Student: The target is the chloroplastic-like pentatricopeptide repeat-containing protein ELI1 from Vitis vinifera.

Target sequence: MYAKCGKIDDACLVFVKTSEKDVALWNAMILGLAYHGDGSDSLAVFSQMERTGVQPNDVTFIGVLSACNHSGLVEEGRVQFSSMADKHGLSPKLEHCACMLDLLGRVGHLKEAYELVQNMEGGRTLLELGDR

Starting minibinder: MSRERKEAARLLLRELLKALESLKERRRKGEISKRRARSRLKTIDRIAGEIAPPADSDDYREFDRKRERIEREIEE

Modelled complex:
């Protein structure tokens, strides 16, 4: 008999069996796991997405960075945040930066968090949101 | 849309409902700021629309009602 890990296991089983998955299904699975599943499972789904050649978008990375943040995976978060521009040609937006600031702040890397904000589009706005 | 894709979308919408409940609870506990909650709500709503469940389905109507309720609660 299966041990249940909530309802995500049912969606995961059907997701695996769906033959052609568009970016929307990948994003929903990644985000669902990031918000109430195991962040490692979310990242594993993202790795599968990359292997299939479906292009990640900004929403994909909200899920990926949220998974890193939720699980405290600081090194993975750095790698994935850099890969947005370096590998996928995506510019980080405020939500991506907010996820990274939360992650870096939780592990006490505040100098790195400050530098990240200074080097980004909208960095001043994010600092102002943090003061609020 | 294939039968498999429709079933996956339906089950994933139910997971997005759980994400809405989690957001509501974190907001109630003060674990997430109003601005961050607003942004997360928008992301969940965008994904729900992109998986494109039938707009008049029971699951989508439940999602949409809950999203509206939580949006109002965040603004309180």
């Amino acid at each position: 008999m299966y041990a249940k890990c909530g309802k995500i296991d049912d969606a995961c089983l059907v997701f695996v069996k769906t033959s052609e998955k568009d970016v929307a299904l990948w994003n929903a699975m990644i985000l669902g796991l990031a918000y109430h599943g195991d962040g490692s499972d979310s990242l594993a789904v993202f790795s599968q997405m990359e292997r299939t050649g479906v292009q990640p978008n900004d929403v994909t990375f909200i899920g990926v960075l949220s998974a890193c943040n939720h699980s405290g995976l600081v090194e993975e978060g750095r790698v994935q945040f850099s890969s947005m521009a370096d590998k996928h040609g995506l510019s980080p937006k405020l939500e991506h930066c907010a996820c990274m600031l939360d992650l870096l702040g939780r592990v006490g890397h505040l100098k790195e968090a400050y530098e990240l904000v200074q080097n980004m589009e909208g960095g001043r706005t994010l600092l102002e949101l943090g003061d609020r | 849309m294939s039968r498999e894709r429709k079933e996956a979308a339906r089950l994933l919408l139910r997971e997005l409902l759980k994400a809405l409940e989690s957001l509501k609870e974190r907001r109630r506990k003060g674990e997430i700021s109003k601005r961050r909650a607003r942004s997360r709500l928008k992301t969940i709503d965008r994904i729900a629309g992109e998986i494109a469940p039938p707009a008049d389905s029971d699951d989508y109507r439940e999602f949409d009602r809950k999203r509206e309720r939580i949006e109002r609660e965040i603004e309180e």

Tutor: All structures and binding effects here are computed by a prediction model, not measured in a laboratory.

Student: The first design mutates the binder with L11V/R35K. L11 packs against target A11 and V14, and R35 against target L129. What happens?

Tutor: Predicted affinity decreases. V11 keeps both partners, while K35 only grazes target E128 and L129. Shorter side chains may fill these sites less well, though either mutation could be responsible.

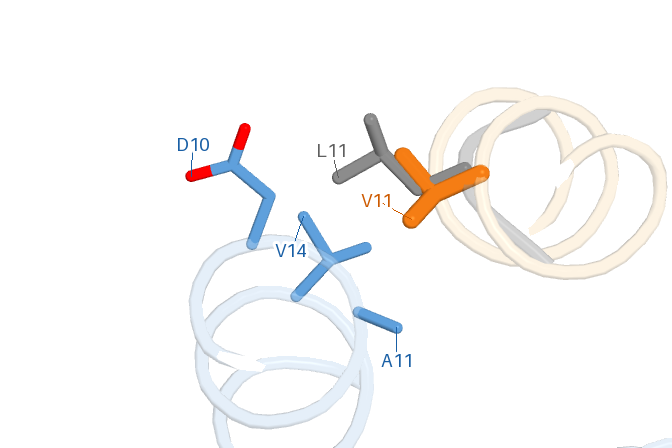
L11V beside target D10, A11 and V14, with the old side chain gray, the new one orange and target residues blue. Each close-up shows one of several predicted models, with close polar atoms joined by dashes; the discussion ignores those that don't recur across predictions.

Student: What about E4D/R36M? E4 touches target T18 and hydrogen-bonds to the target's S19 backbone. R36 touches target A98 and forms a salt bridge with target D102.

Tutor: The modelled interface holds about level, so the baseline stays. Both the hydrogen bond and the salt bridge disappear, but binder A8 and L11 gain contacts with target V14 and D10 respectively, perhaps compensating.

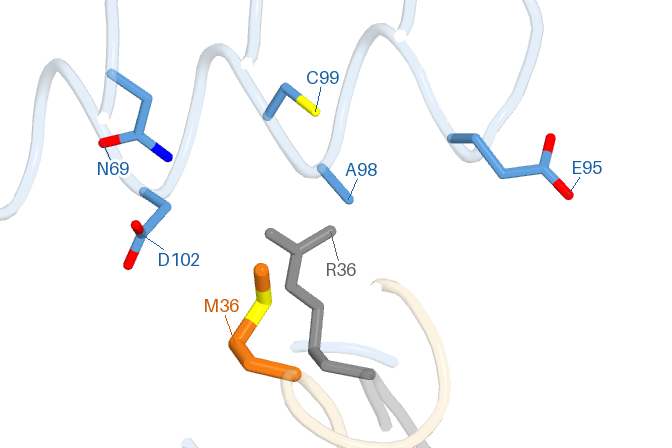
R36M near target E95, A98 and D102.

Student: And R5F/R35I? R5 pairs with target D22 and lies against target L25, while R35 meets target L129.

Tutor: Predicted affinity decreases sharply, and the binder has no reliable placement. Phenylalanine cannot form the salt bridge, a plausible cost, but R35I may also contribute.

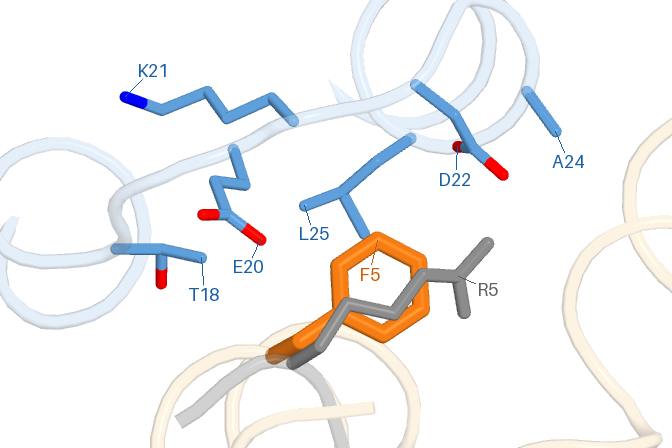
R5F near target D22, A24 and L25.

Student: Next is E15Q/I44V. E15 packs on target K7 and I8, hydrogen-bonds to that isoleucine's backbone, and bonds through its own backbone to target H36. I44 touches target Y35.

Tutor: The modelled interface deteriorates, and the pose becomes uncertain. Glutamine removes a negative charge near the target's lysine, and valine offers the tyrosine less surface. Either might matter.

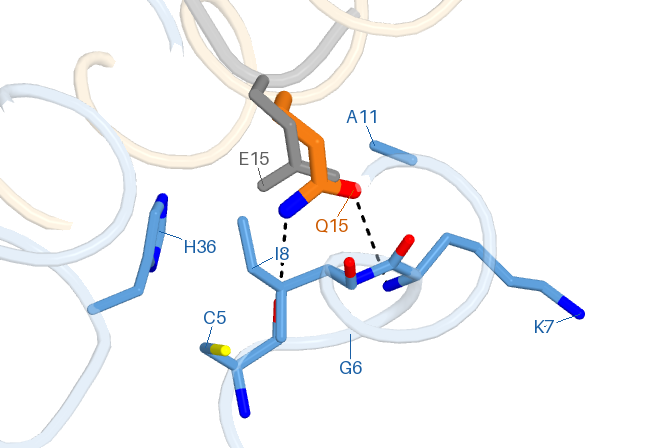
E15Q near target K7, I8 and H36.

Student: How does E4M/E7S fare? E4 holds target T18 and S19, and E7 rests on target V14.

Tutor: There is a large decrease in predicted affinity, with no dependable pose. Losing the S19 hydrogen bond seems an incomplete explanation, since the E4D design tolerates that. Removing two negative charges near target K17 may contribute.

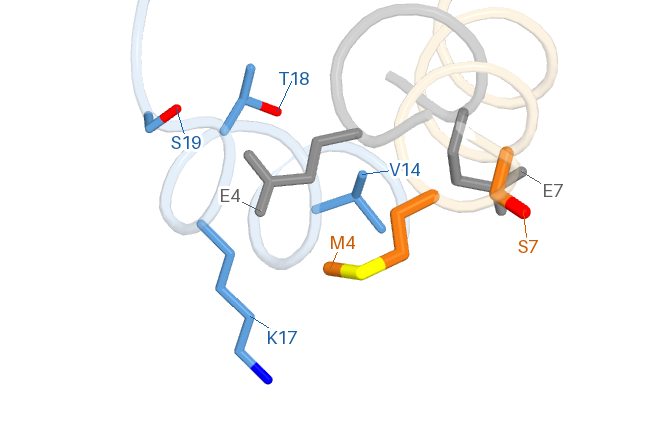
E4M/E7S overlaid on the baseline pose, near target V14, K17, T18 and S19.

Student: What of E15F/K18Y? E15 sits against target K7 and I8, and K18 against target K7 and H36.

Tutor: The modelled interface deteriorates severely, leaving the binder's position unresolved. Two aromatic rings may crowd this spot, and phenylalanine cannot make glutamate's side-chain hydrogen bond.

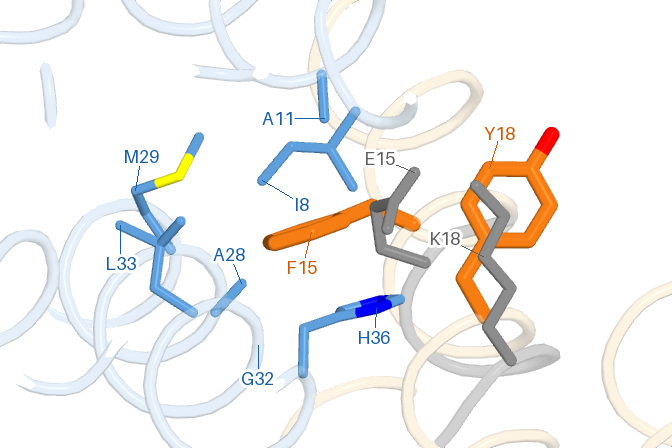
E15F/K18Y near target I8, M29, G32 and H36.

Student: Then E15M/R46L? Besides E15's bond to target I8, this involves R46, which pairs with target D58 and touches target V59.

Tutor: Predicted affinity decreases. M15 packs against target I8, M29, G32 and H36 but loses the I8 hydrogen bond. L46 loses the salt bridge and scarcely reaches the valine. The added packing apparently cannot repay those losses.

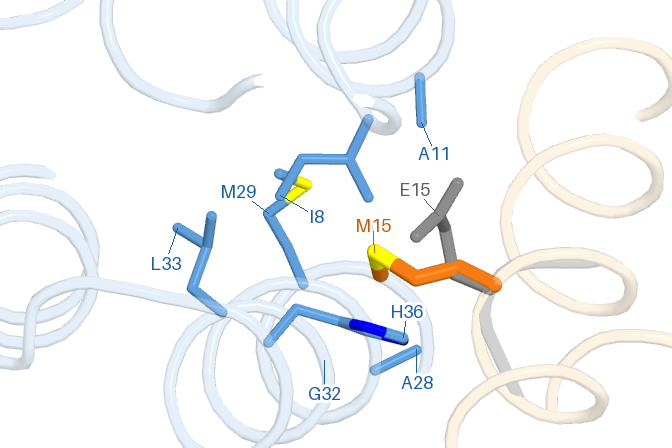
E15M among target I8, M29, G32 and H36.

Student: How about L11Y/I44L? L11 covers target A11 and V14, and I44 meets target Y35.

Tutor: The modelled interface improves, making this the baseline. Y11 keeps both partners and adds target D10, while L44 stays on target Y35. The ring may cover more of the target's helix, or leucine may fit better; their shares cannot be separated.

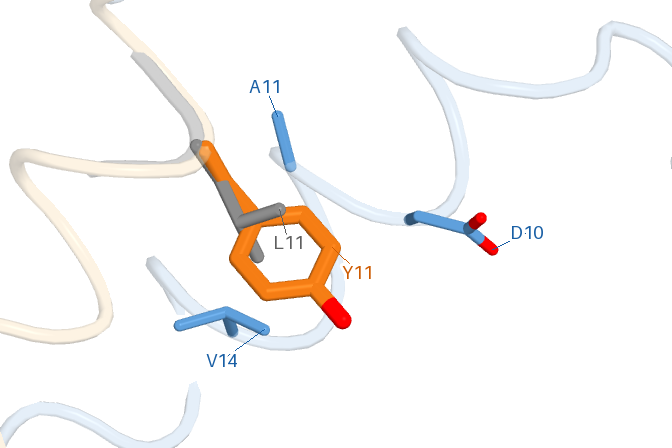
L11Y beside target D10, A11 and V14.

Student: What does R40M do alone? R40 packs against target Y35.

Tutor: It increases predicted affinity and joins the baseline. M40 keeps that contact, and binder L44 now also reaches target L31. A flexible, uncharged side chain probably suits the aromatic surface and lets its neighbour settle.

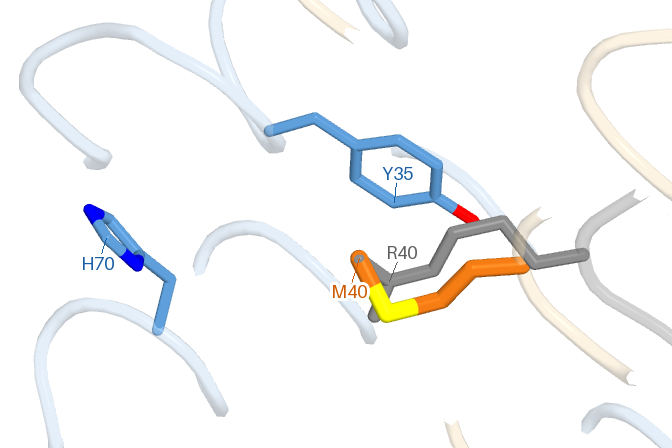
R40M near target Y35 and H70.

Student: Now Y11R/S22Y. Y11 lies over target D10, A11 and V14. S22 hydrogen-bonds to the target's Y35 backbone and touches target H36.

Tutor: Predicted affinity decreases steeply. R11 gains a salt bridge to target D10, and Y22 trades serine's hydrogen bond for one to target H70. However, binder L44 loses target L31, and binder R46 loses target V59. The bulkier Y22 may shift the binder, though R11 could share the blame.

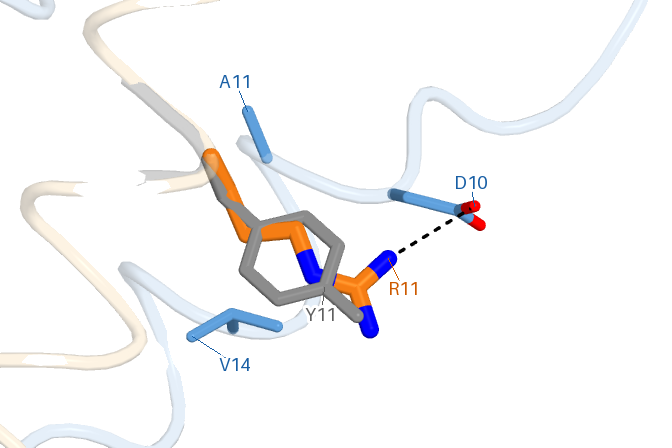
Y11R beside target D10, A11 and V14.

Student: And A19I/T43N? A19 touches target Y35, and T43 touches target L31 and I62.

Tutor: The modelled interface improves, and both mutations enter the baseline. I19 packs on target G32 and Y35, while N43 hydrogen-bonds to that tyrosine and keeps target I62. Binder E15 also regains its contacts with target K7 and I8, which had lapsed. Fuller packing and a polar partner around the tyrosine plausibly both help.

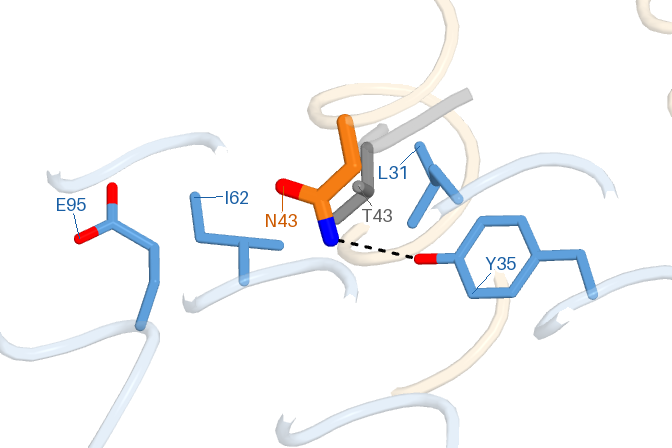
T43N among target L31, Y35 and I62.

Student: What follows from L44K? L44 rests on target Y35.

Tutor: A large decrease in predicted affinity, and no trustworthy pose. This lone mutation probably forces a charge into a hydrophobic contact, where shedding water is costly.

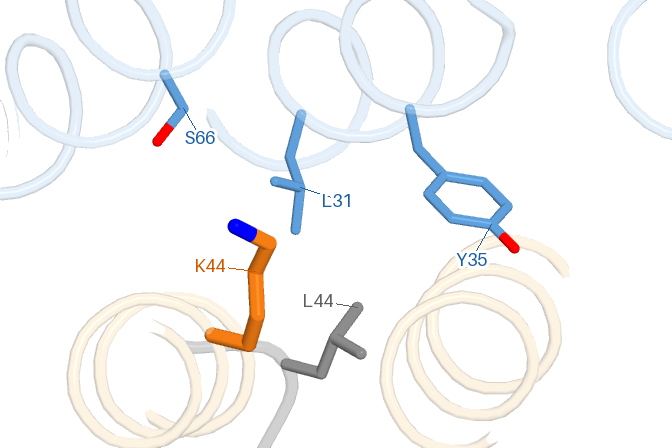
L44K near target L31, Y35 and S66.

Student: Consider Y11H/I47K. Y11 covers target D10, A11 and V14, while I47 nestles among target N27, A28, L31 and V59.

Tutor: The modelled interface deteriorates greatly, without a settled binding position. Lysine in that mostly nonpolar site is a likely cause, although histidine's smaller ring may cost something too.

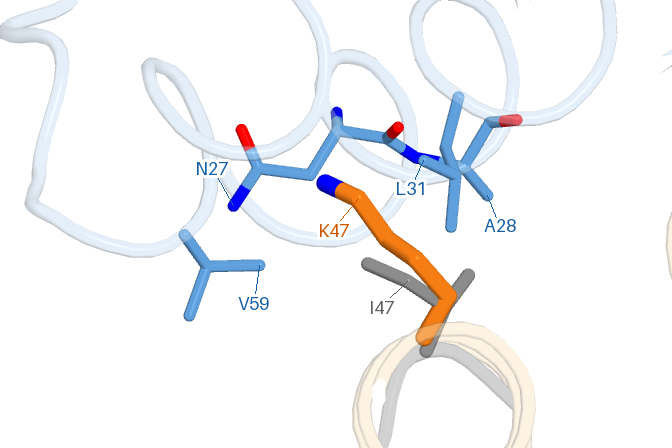
I47K overlaid on the baseline pose, among target N27, A28, L31 and V59.

Student: What about M40I/I47F? M40 lies on target Y35, and I47 occupies that same site by target L31.

Tutor: Predicted affinity decreases heavily. I40 hardly reaches the tyrosine, F47 exchanges target A28 for I62 and G63, and binder E15 loses its hydrogen bond. Isoleucine may lack methionine's reach, or the ring may displace the helix.

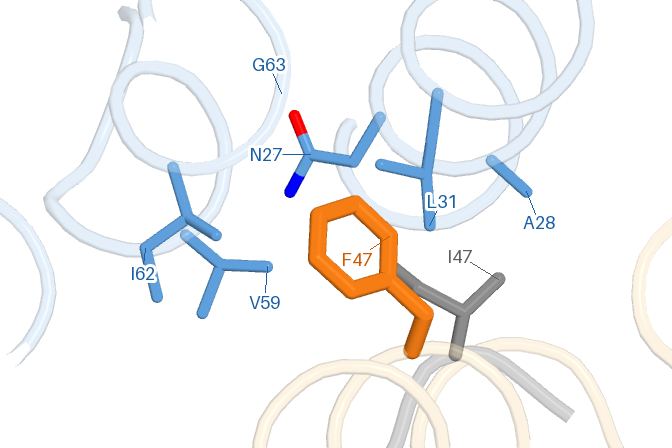
I47F among target N27, A28, L31, V59, I62 and G63.

Student: And A8N/E15P? A8 touches target L25, and E15 holds target K7 and I8.

Tutor: The modelled interface deteriorates drastically, and no pose is convincing. Proline probably disrupts the first helix as well as removing glutamate's hydrogen bond, while asparagine puts a polar group against the target's leucine.

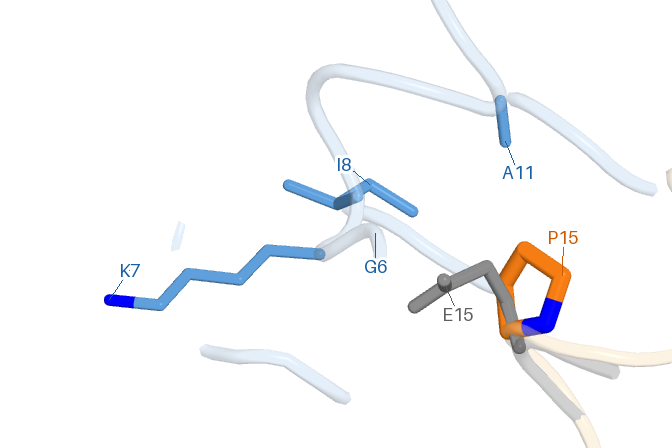
E15P overlaid on the baseline pose, near target K7, I8 and A11.

Student: How does K18E/I47F compare? K18 only brushes target C5 and K7, and I47 packs on target N27, A28, L31 and V59.

Tutor: Predicted affinity is essentially unchanged, so the baseline stands. E18 packs on target K7, and F47 makes the same contacts as before. The ring can apparently fit, which casts suspicion on M40I earlier, unless K18E is offsetting a cost here.

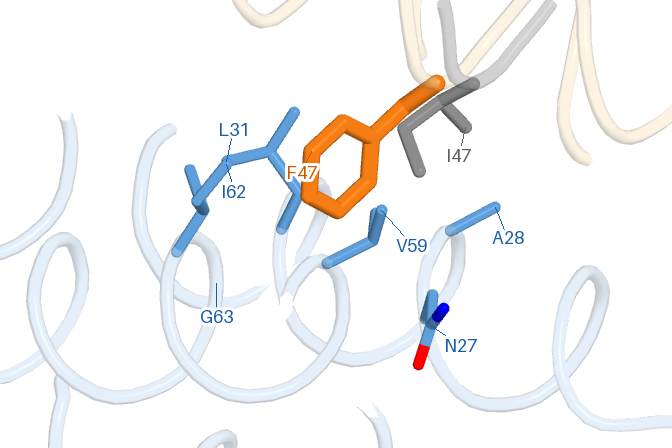
I47F near target L31, V59, I62 and G63.

Student: Next, R26H/R46H. R26 has no lasting target contact. R46 touches target V59 and now pairs with target E95.

Tutor: The modelled interface deteriorates markedly. H26 stays out of contact, and H46 keeps the valine but loses the salt bridge. Binder L12 and E15 lose contacts too. Shorter, mostly neutral histidine probably serves the acidic patch poorly, though an indirect effect of R26H is possible.

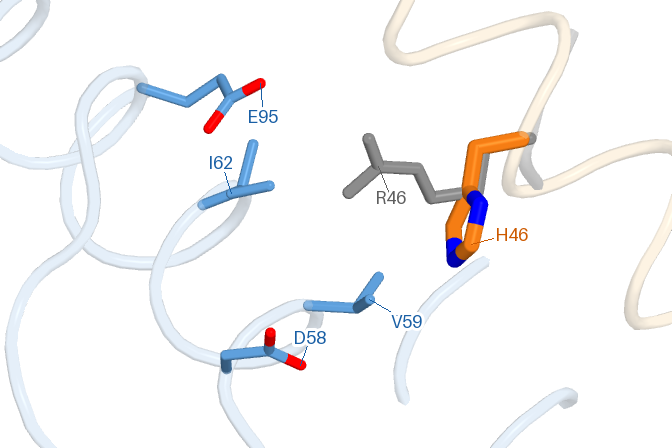
R46H near target D58, V59 and E95.

Student: What happens with I19Y/I51R? I19 sits on target G32 and Y35, and I51 on target A24 and A28.

Tutor: Predicted affinity decreases by a wide margin, and the placement is unreliable. Tyrosine may be too bulky against the glycine, and two alanines offer arginine no charge partner.

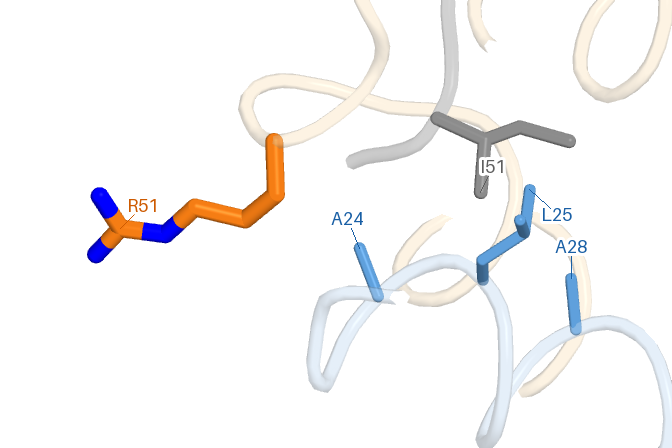
I51R overlaid on the baseline pose, near target A24, L25 and A28.

Student: And S39E/M40V? S39 just skims target Y35, while M40 packs against it.

Tutor: The modelled interface deteriorates. V40 still touches the tyrosine, but E39 brings a negative charge close to target D102, and binder R36 loses a hydrogen bond to target H70. Repulsion, valine's shorter reach, or both could explain it.

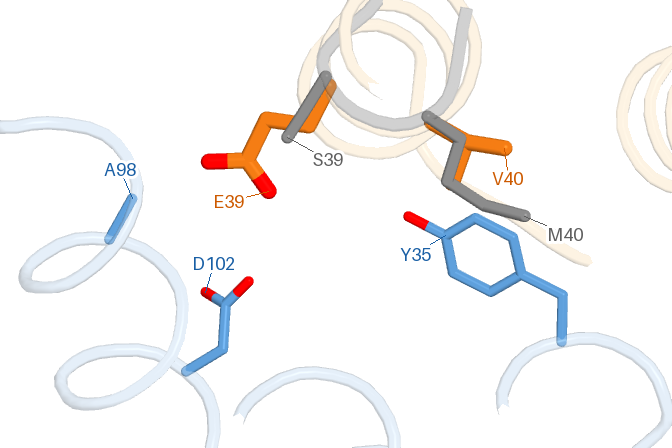
S39E/M40V near target Y35, A98 and D102.

Student: Which design is best overall?

Tutor: The one carrying L11Y/A19I/R40M/T43N/I44L. Its modelled interface is confidently placed and greatly improved over the start.

Final sequence: MSRERKEAARYLLRELLKILESLKERRRKGEISKRRARSMLKNLDRIAGEIAPPADSDDYREFDRKRERIEREIEE

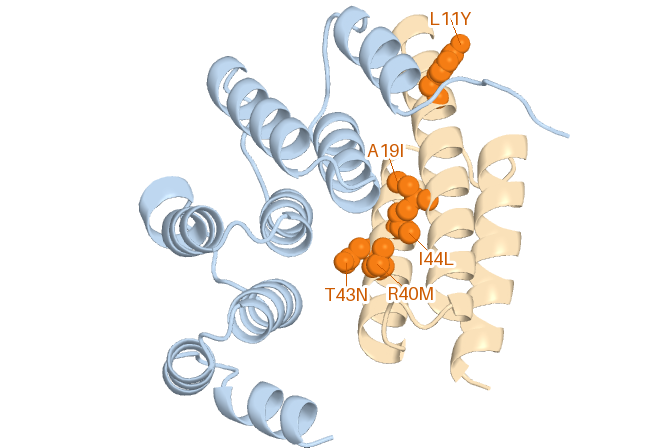
The final complex, with the target pale blue, the binder pale orange and side chains that differ from the start as orange spheres.

Student: So what does this target want from a binder?

Tutor: The predictions favor a hydrophobic centre. Binder I19, M40 and L44 surround target Y35, with N43 supplying a hydrogen bond. Binder A8, L12, I47 and I51 cover the nonpolar stretch around target A24, L25, A28, M29 and L31, and the aromatic Y11 lies over target A11 and V14.

Around that centre, they favor matched polar partners: binder E15 at the target's I8 backbone, R5 at target D22, and R46 by target D58 or E95. Binder E4 and R36 add polar contacts but appear more replaceable.

They disfavor charge in the hydrophobic centre, most clearly at binder position 44 and probably at 47 and 51. They also argue against replacing E15, putting short branched side chains at position 40, or placing an acid near target D102. Most of these preferences come from paired mutations, so methionine over arginine at 40 and leucine over lysine at 44 have the firmest support.